# Reshaping a minibinder for a Shewanella DUF4304 protein

Our subject is a surface made mostly of loops, with a short stretch of helix, on a DUF4304 domain-containing protein from Shewanella. Aromatic side chains sat there among lysines, glycines and small polar residues, and a helical minibinder of 92 residues covered them.

The target sequence: MSLFYSIKIAETNQVMREELNLVVTDYLRQQGFKGSIPTFRRESNGLFQLLNFQFNKYGGSFAVNLSLLEPNDQFSKLPLSKQKILASRRLGSLSRHLKNKQNQDYWFKFVKGIFFPTYSYKKAAQEFITIYSSEAEQTFEYLLGEMST

The starting binder: MSEIEDLMMLLFLKKIYQKLKRGEPFTEEELEDMANVLNYLDTNFEDFLFSELEEVFDLGARGEYERALRGFERVSRKHRRRSEEYRRRQLQ

Co-folded model of the target and the binder:
């Protein structure tokens, strides 16, 4: 068994999940989503819009997957890995490239630094709201466009 | 990345390499640093060799020092080659 999964990852990811629940859940429900951390669903334009927080397997960061899928009555009965995703894109990927790395997915970091780490759970949750408010609806629109071509 | 953080990364990797050669177990602090190294590489670089480096760290943590050492040397060669290719493209 990898030591990375049993010690560091579980502890910091759990703290971040709790912080996201405190800061983000009500915000997303106000945007029309149903669900809870790490997965939310909203119906729009005859499709399900899926928002999923994906935690880095090494801890310290998460990414947000925005997806479209056809509405179905089996959604709540199947795990996310069994859903038929029509299109998907990371939140934060539309309007800019991260400095330092070309073509990198956008990661929301809550542990920063390597040898003297700092922990910024609340700030990462607030950064999600900022990026969501500027890009999320545009991202869902881009996903619709990809499907019609 | 600052020059200080680059130096600390080099020193850390040299320490890990030497501990693999001597068959010395990793400390809890070293294991935490390894997780942070892997998170840093995974979140800042596309298509980097982090999965191969993860395997090296995992082998070392399990006490398979010779296999970990050979993997470390292989990752080091691949990393140097990719860094040279990246620099060449930036100079064009």

All the structures here were computed, and each effect on binding was judged from a prediction model's assessment of the interface, with nothing measured.

The binder's second helix supplied most of the contacts, assisted by the first and third. Each candidate carried one substitution and was compared with the template, meaning the best design up to that point. We begin with the starting binder in that role.

## A35Y

A35Y was predicted to impair binding. In the binder's second helix, Ala35 had rested against the target's Phe4. Tyrosine gave up that contact and reached target Met1, Tyr5, Ile9 and Tyr58 instead. Touching more residues did not help, perhaps because the large ring disturbed how the helix settled. The template kept its alanine.

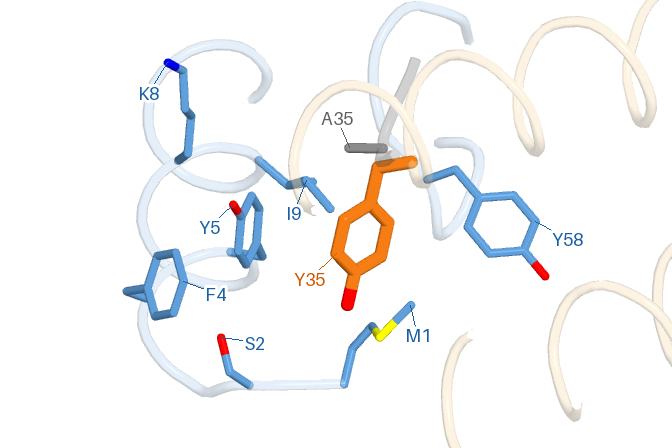
A35Y, with the old side chain in gray, the new one in orange, and target residues including Phe4, Tyr5, Ile9 and Tyr58 in blue. These views use one predicted model apiece and draw its polar contacts as dashes; the text follows the consensus of the predictions, so the two can differ.

## T43I

With T43I, predicted affinity stayed about the same. Farther along that helix, Thr43 had leaned on the target's Trp107. Isoleucine kept this contact and added target Lys109, but binder Asn44 lost its hydrogen bond to that lysine. Gains and losses may have cancelled, and the template stood.

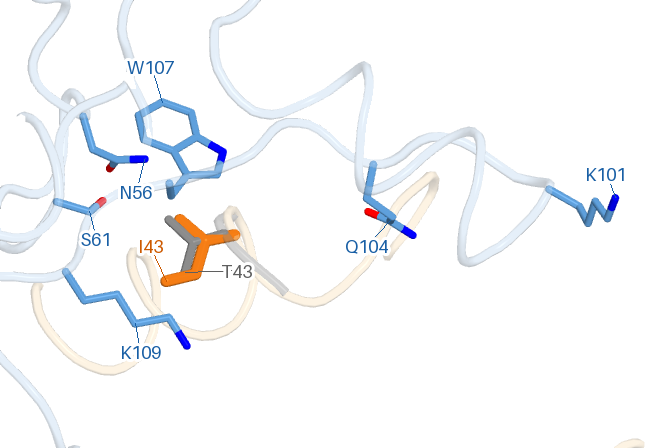
T43I beside the target's Trp107 and Lys109.

## T43V

T43V made no appreciable difference to predicted binding. Valine, shaped like threonine with a methyl in place of the hydroxyl, also touched target Trp107 and Lys109. The hydroxyl therefore seemed dispensable, although removing it earned nothing. Threonine stayed.

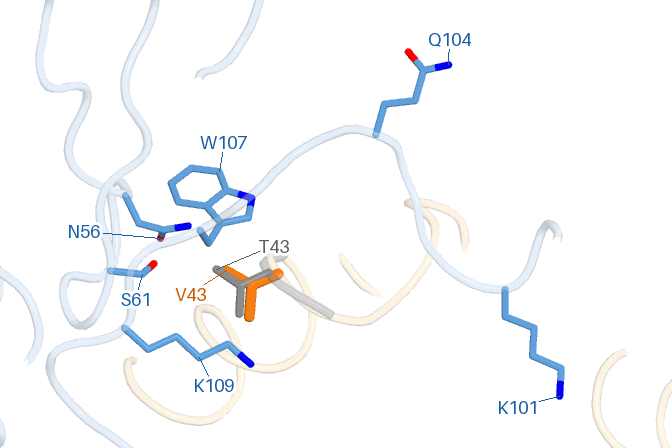
T43V with target Trp107 and Lys109 nearby.

## E32Q

The E32Q candidate matched the template in predicted affinity. Both glutamate and glutamine, on the binder's second helix, lay against the target's Lys8. You might expect a negative charge to matter beside a lysine, but the neutral amide apparently served as well. The substitution was not kept.

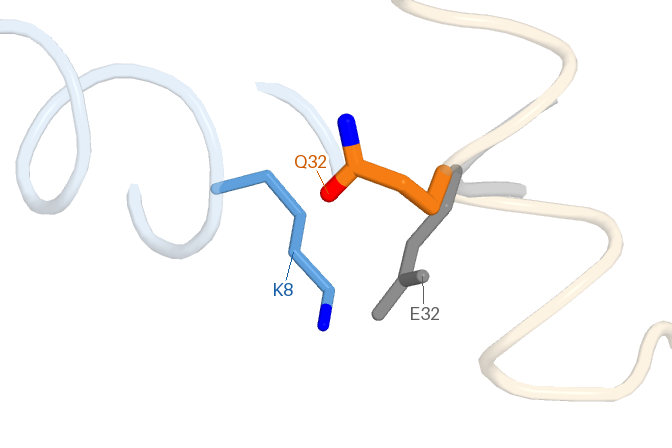
E32Q next to the target's Lys8.

## L38E

Predicted affinity decreased sharply with L38E. In the middle of the second helix, binder Leu38 had nestled against target Phe4 and Tyr58. With glutamate, the binder could not be placed reliably, so there were no new contacts to interpret. A likely cause was the cost of burying a charge against two aromatic rings. Leucine remained.

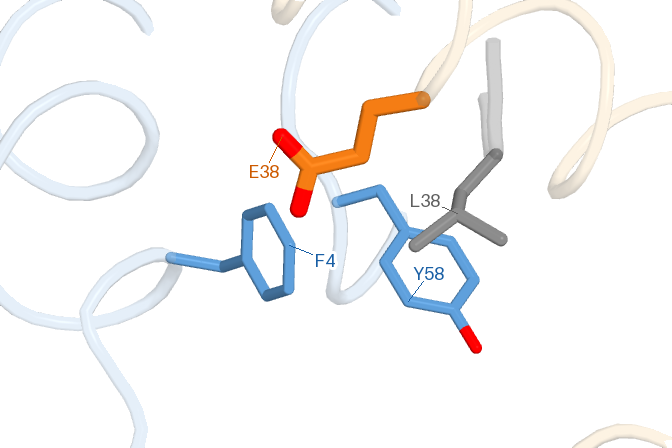
L38E laid onto the earlier design's pose, with target Phe4 and Tyr58.

## L31Y

L31Y left predicted binding essentially unchanged. Early in the second helix, binder Leu31 had touched target Leu3, whereas tyrosine only grazed target Met1. That suggested the original contact contributed little, and the template carried on as before.

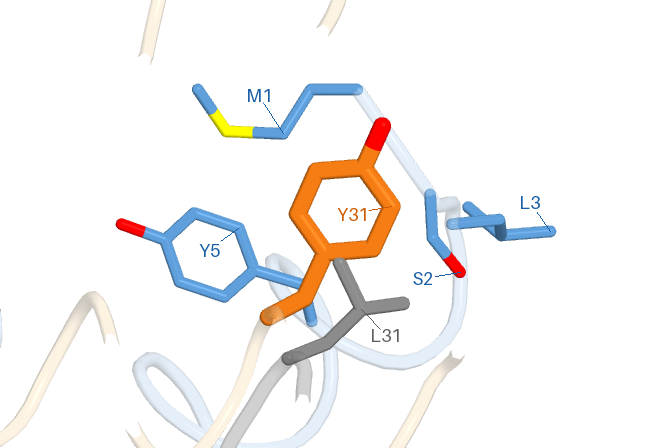
L31Y near target Met1, Ser2, Leu3 and Tyr5.

## N44T

N44T was predicted neither to improve nor to impair binding. At the end of the second helix, binder Asn44 had formed a hydrogen bond with target Lys109, which threonine scarcely reached. Such bonds often bring little when water can satisfy both partners, and that may have applied here. Asparagine was retained.

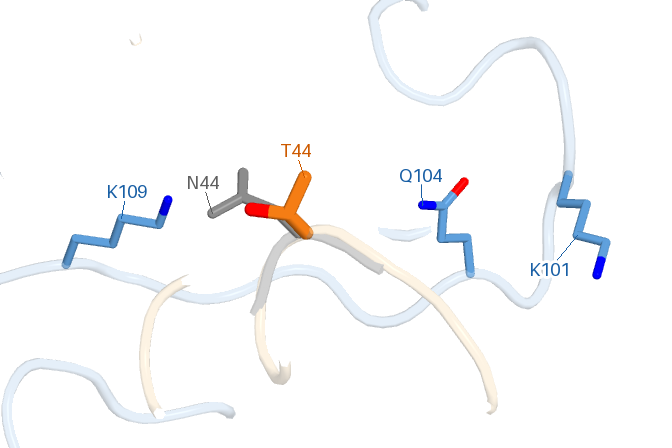
N44T with the target's Lys101, Gln104 and Lys109.

## F45Y

For F45Y, predicted affinity held steady. Phe45, in the binder loop after the second helix, had only brushed target Gln104, and tyrosine found no lasting partner on the target. The added hydroxyl seemed to offer the interface nothing, and the candidate was set aside.

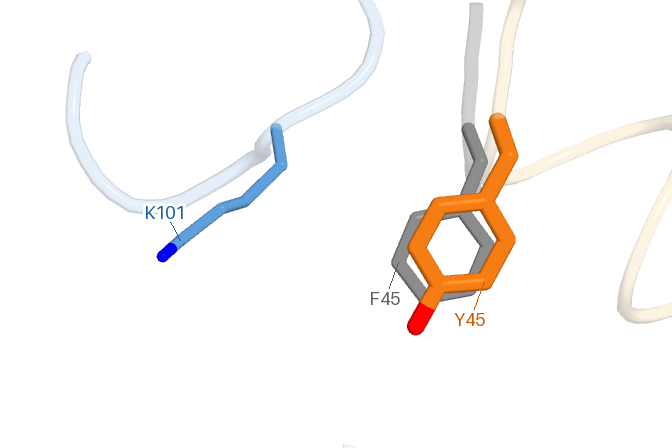
F45Y shown with target Lys101.

## N39F

N39F was predicted to impair binding severely. Asn39, on the binder's second helix, had sat against target Gly60 and hydrogen-bonded to Ser61. Phenylalanine left the complex without a dependable arrangement. Its rigid ring was plausibly too bulky for a spot so close to the target's loop, and the template was unchanged.

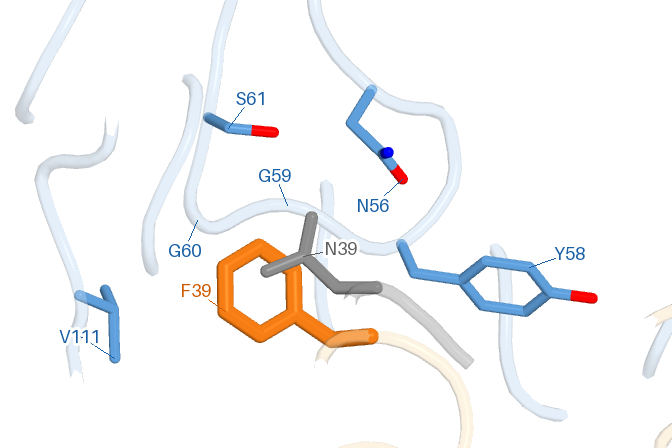
N39F beside target Asn56, Tyr58, Gly59, Gly60 and Ser61.

## F12V

F12V brought a large decrease in predicted affinity. From the binder's first helix, Phe12 had met the target's Phe115, one aromatic side chain against another. With valine, no trustworthy docking emerged. The shorter side chain probably could not bridge that distance, and its branching may also have suited the helix poorly. Phenylalanine stayed.

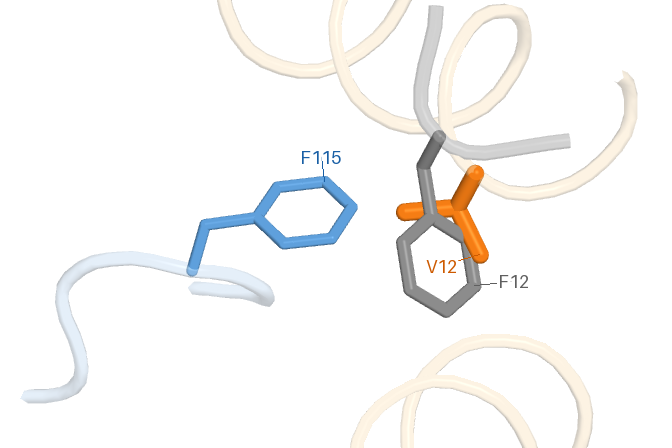
F12V and the target's Phe115.

## N36R

With N36R, predicted affinity increased. On the second helix, binder Asn36 had touched target Ile114 and hydrogen-bonded to its backbone. Arginine preserved both interactions and extended to target Pro117. Its long chain presumably added packing while still offering a donor to the backbone. This candidate became the template.

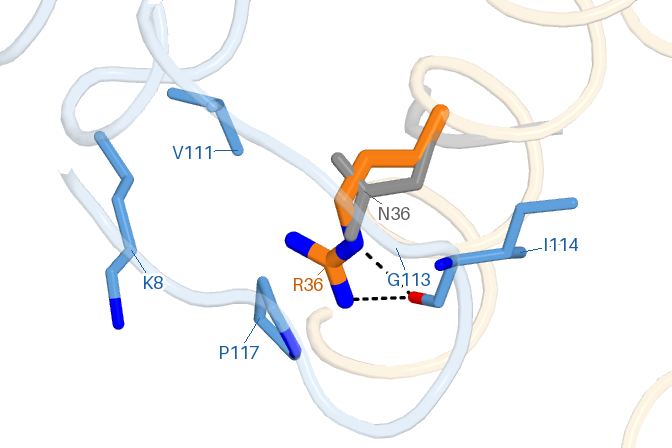
N36R with target residues including Gly113, Ile114 and Pro117.

## N39L

N39L, made alongside Arg36, had little effect on predicted binding. Binder residue 39 lost its hydrogen bond to target Ser61, and the leucine settled against target Asn56, Gly59 and Gly60. Being smaller and more adaptable than phenylalanine, it seemed to fit where the ring had not. The template kept asparagine.

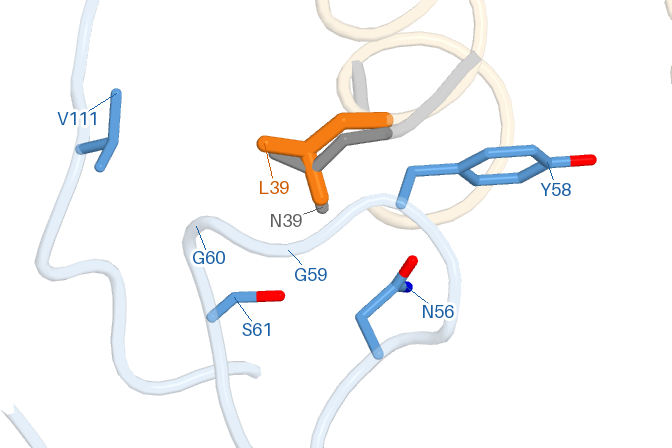
N39L among target Asn56, Gly59, Gly60 and Ser61.

## D33I

D33I was predicted to improve binding. Asp33, on the binder's second helix, had pressed against target Phe115. Isoleucine kept that partner, and binder Val37 gained a contact with target Ile114. A hydrocarbon side chain likely suited this greasy loop better than a carboxylate did. Ile33 joined Arg36 in the template.

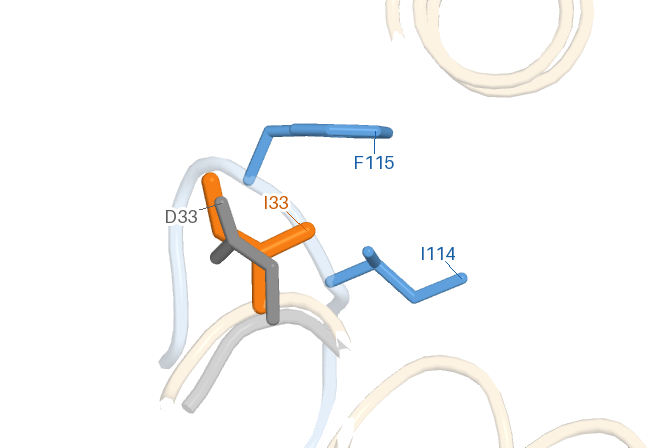
D33I beside the target's Ile114 and Phe115.

## F45G

The F45G candidate showed an increase in predicted affinity. Neither phenylalanine nor glycine at this binder loop position made a stable target contact. Elsewhere, binder Asp58 came against target Phe4, while binder Asp42 lost contact with target Tyr58 and binder Asn44 lost its hydrogen bond to target Lys109.

Those shifts did not explain the gain. Glycine may have let the loop turn in a way neither aromatic residue allowed, but that is conjecture. Gly45 was carried forward.

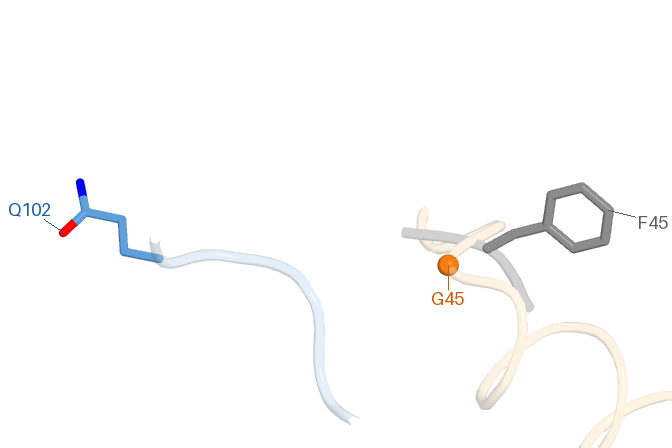
F45G shown with target Gln102.

## A61I

A61I left predicted affinity about where it was. In the third helix, binder Ala61 by now only skimmed target Leu3, and isoleucine made no persistent contact. Extra hydrophobic bulk apparently had nothing to rest on, so alanine remained.

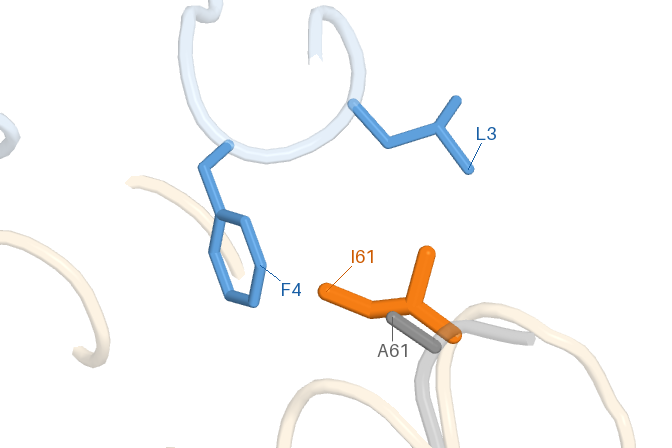
A61I near target Leu3 and Phe4.

## N39G

N39G was roughly neutral for predicted binding. Removing the binder side chain cost the contact with target Gly60 and the hydrogen bond to Ser61, leaving faint contacts with target Asn56 and Tyr58. Taken with leucine and phenylalanine, this suggested that position 39 had a size limit but little need for that bond. The template stood.

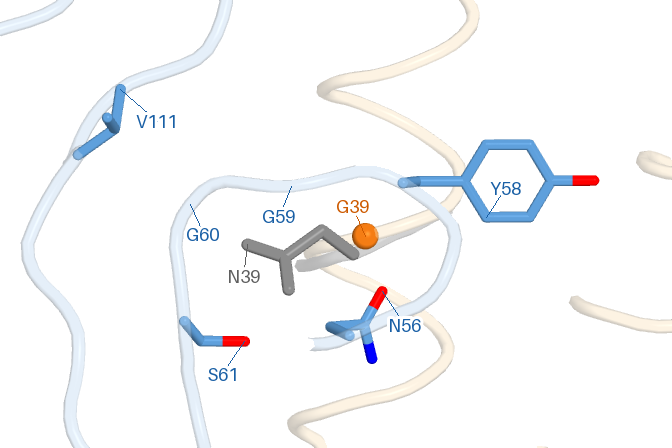
N39G with target Asn56, Tyr58, Gly60 and Ser61.

## N36R+D33I+F45G

The best design overall combined N36R+D33I+F45G. Its predicted binding was far better than the starting binder's, and its interface was modelled with confidence.

The final sequence: MSEIEDLMMLLFLKKIYQKLKRGEPFTEEELEIMARVLNYLDTNGEDFLFSELEEVFDLGARGEYERALRGFERVSRKHRRRSEEYRRRQLQ

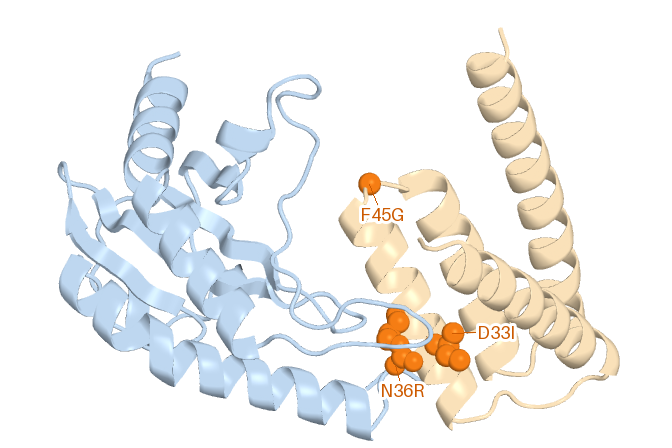
The whole final complex, with the target in pale blue, the binder in pale orange and the side chains changed by N36R+D33I+F45G as orange spheres.

So what did this target want from a binder? The predictions favored hydrophobic cover over two patches. At the target's Ile114 and Phe115, they favored an aromatic ring at binder position 12 and a nonpolar side chain at 33, with binder Met8, Met9, Val37 and Tyr40 also in contact. At position 36 they preferred a long hydrogen-bond donor that could hold the target's backbone and reach its Pro117. At the target's Phe4 and Tyr58, they favored hydrophobic Leu38 and small Ala35 on the binder. Binder Glu54 added a salt bridge to target Lys57 and a hydrogen bond to Tyr58, although no candidate tested its worth.

Binder positions 31, 32, 43, 44 and 61 tolerated the substitutions tried, and loop position 45 did best with glycine. What the predictions advised against was a negative charge at 38, a bulky ring at 35 or 39, and trading the ring at 12 for a short, branched side chain.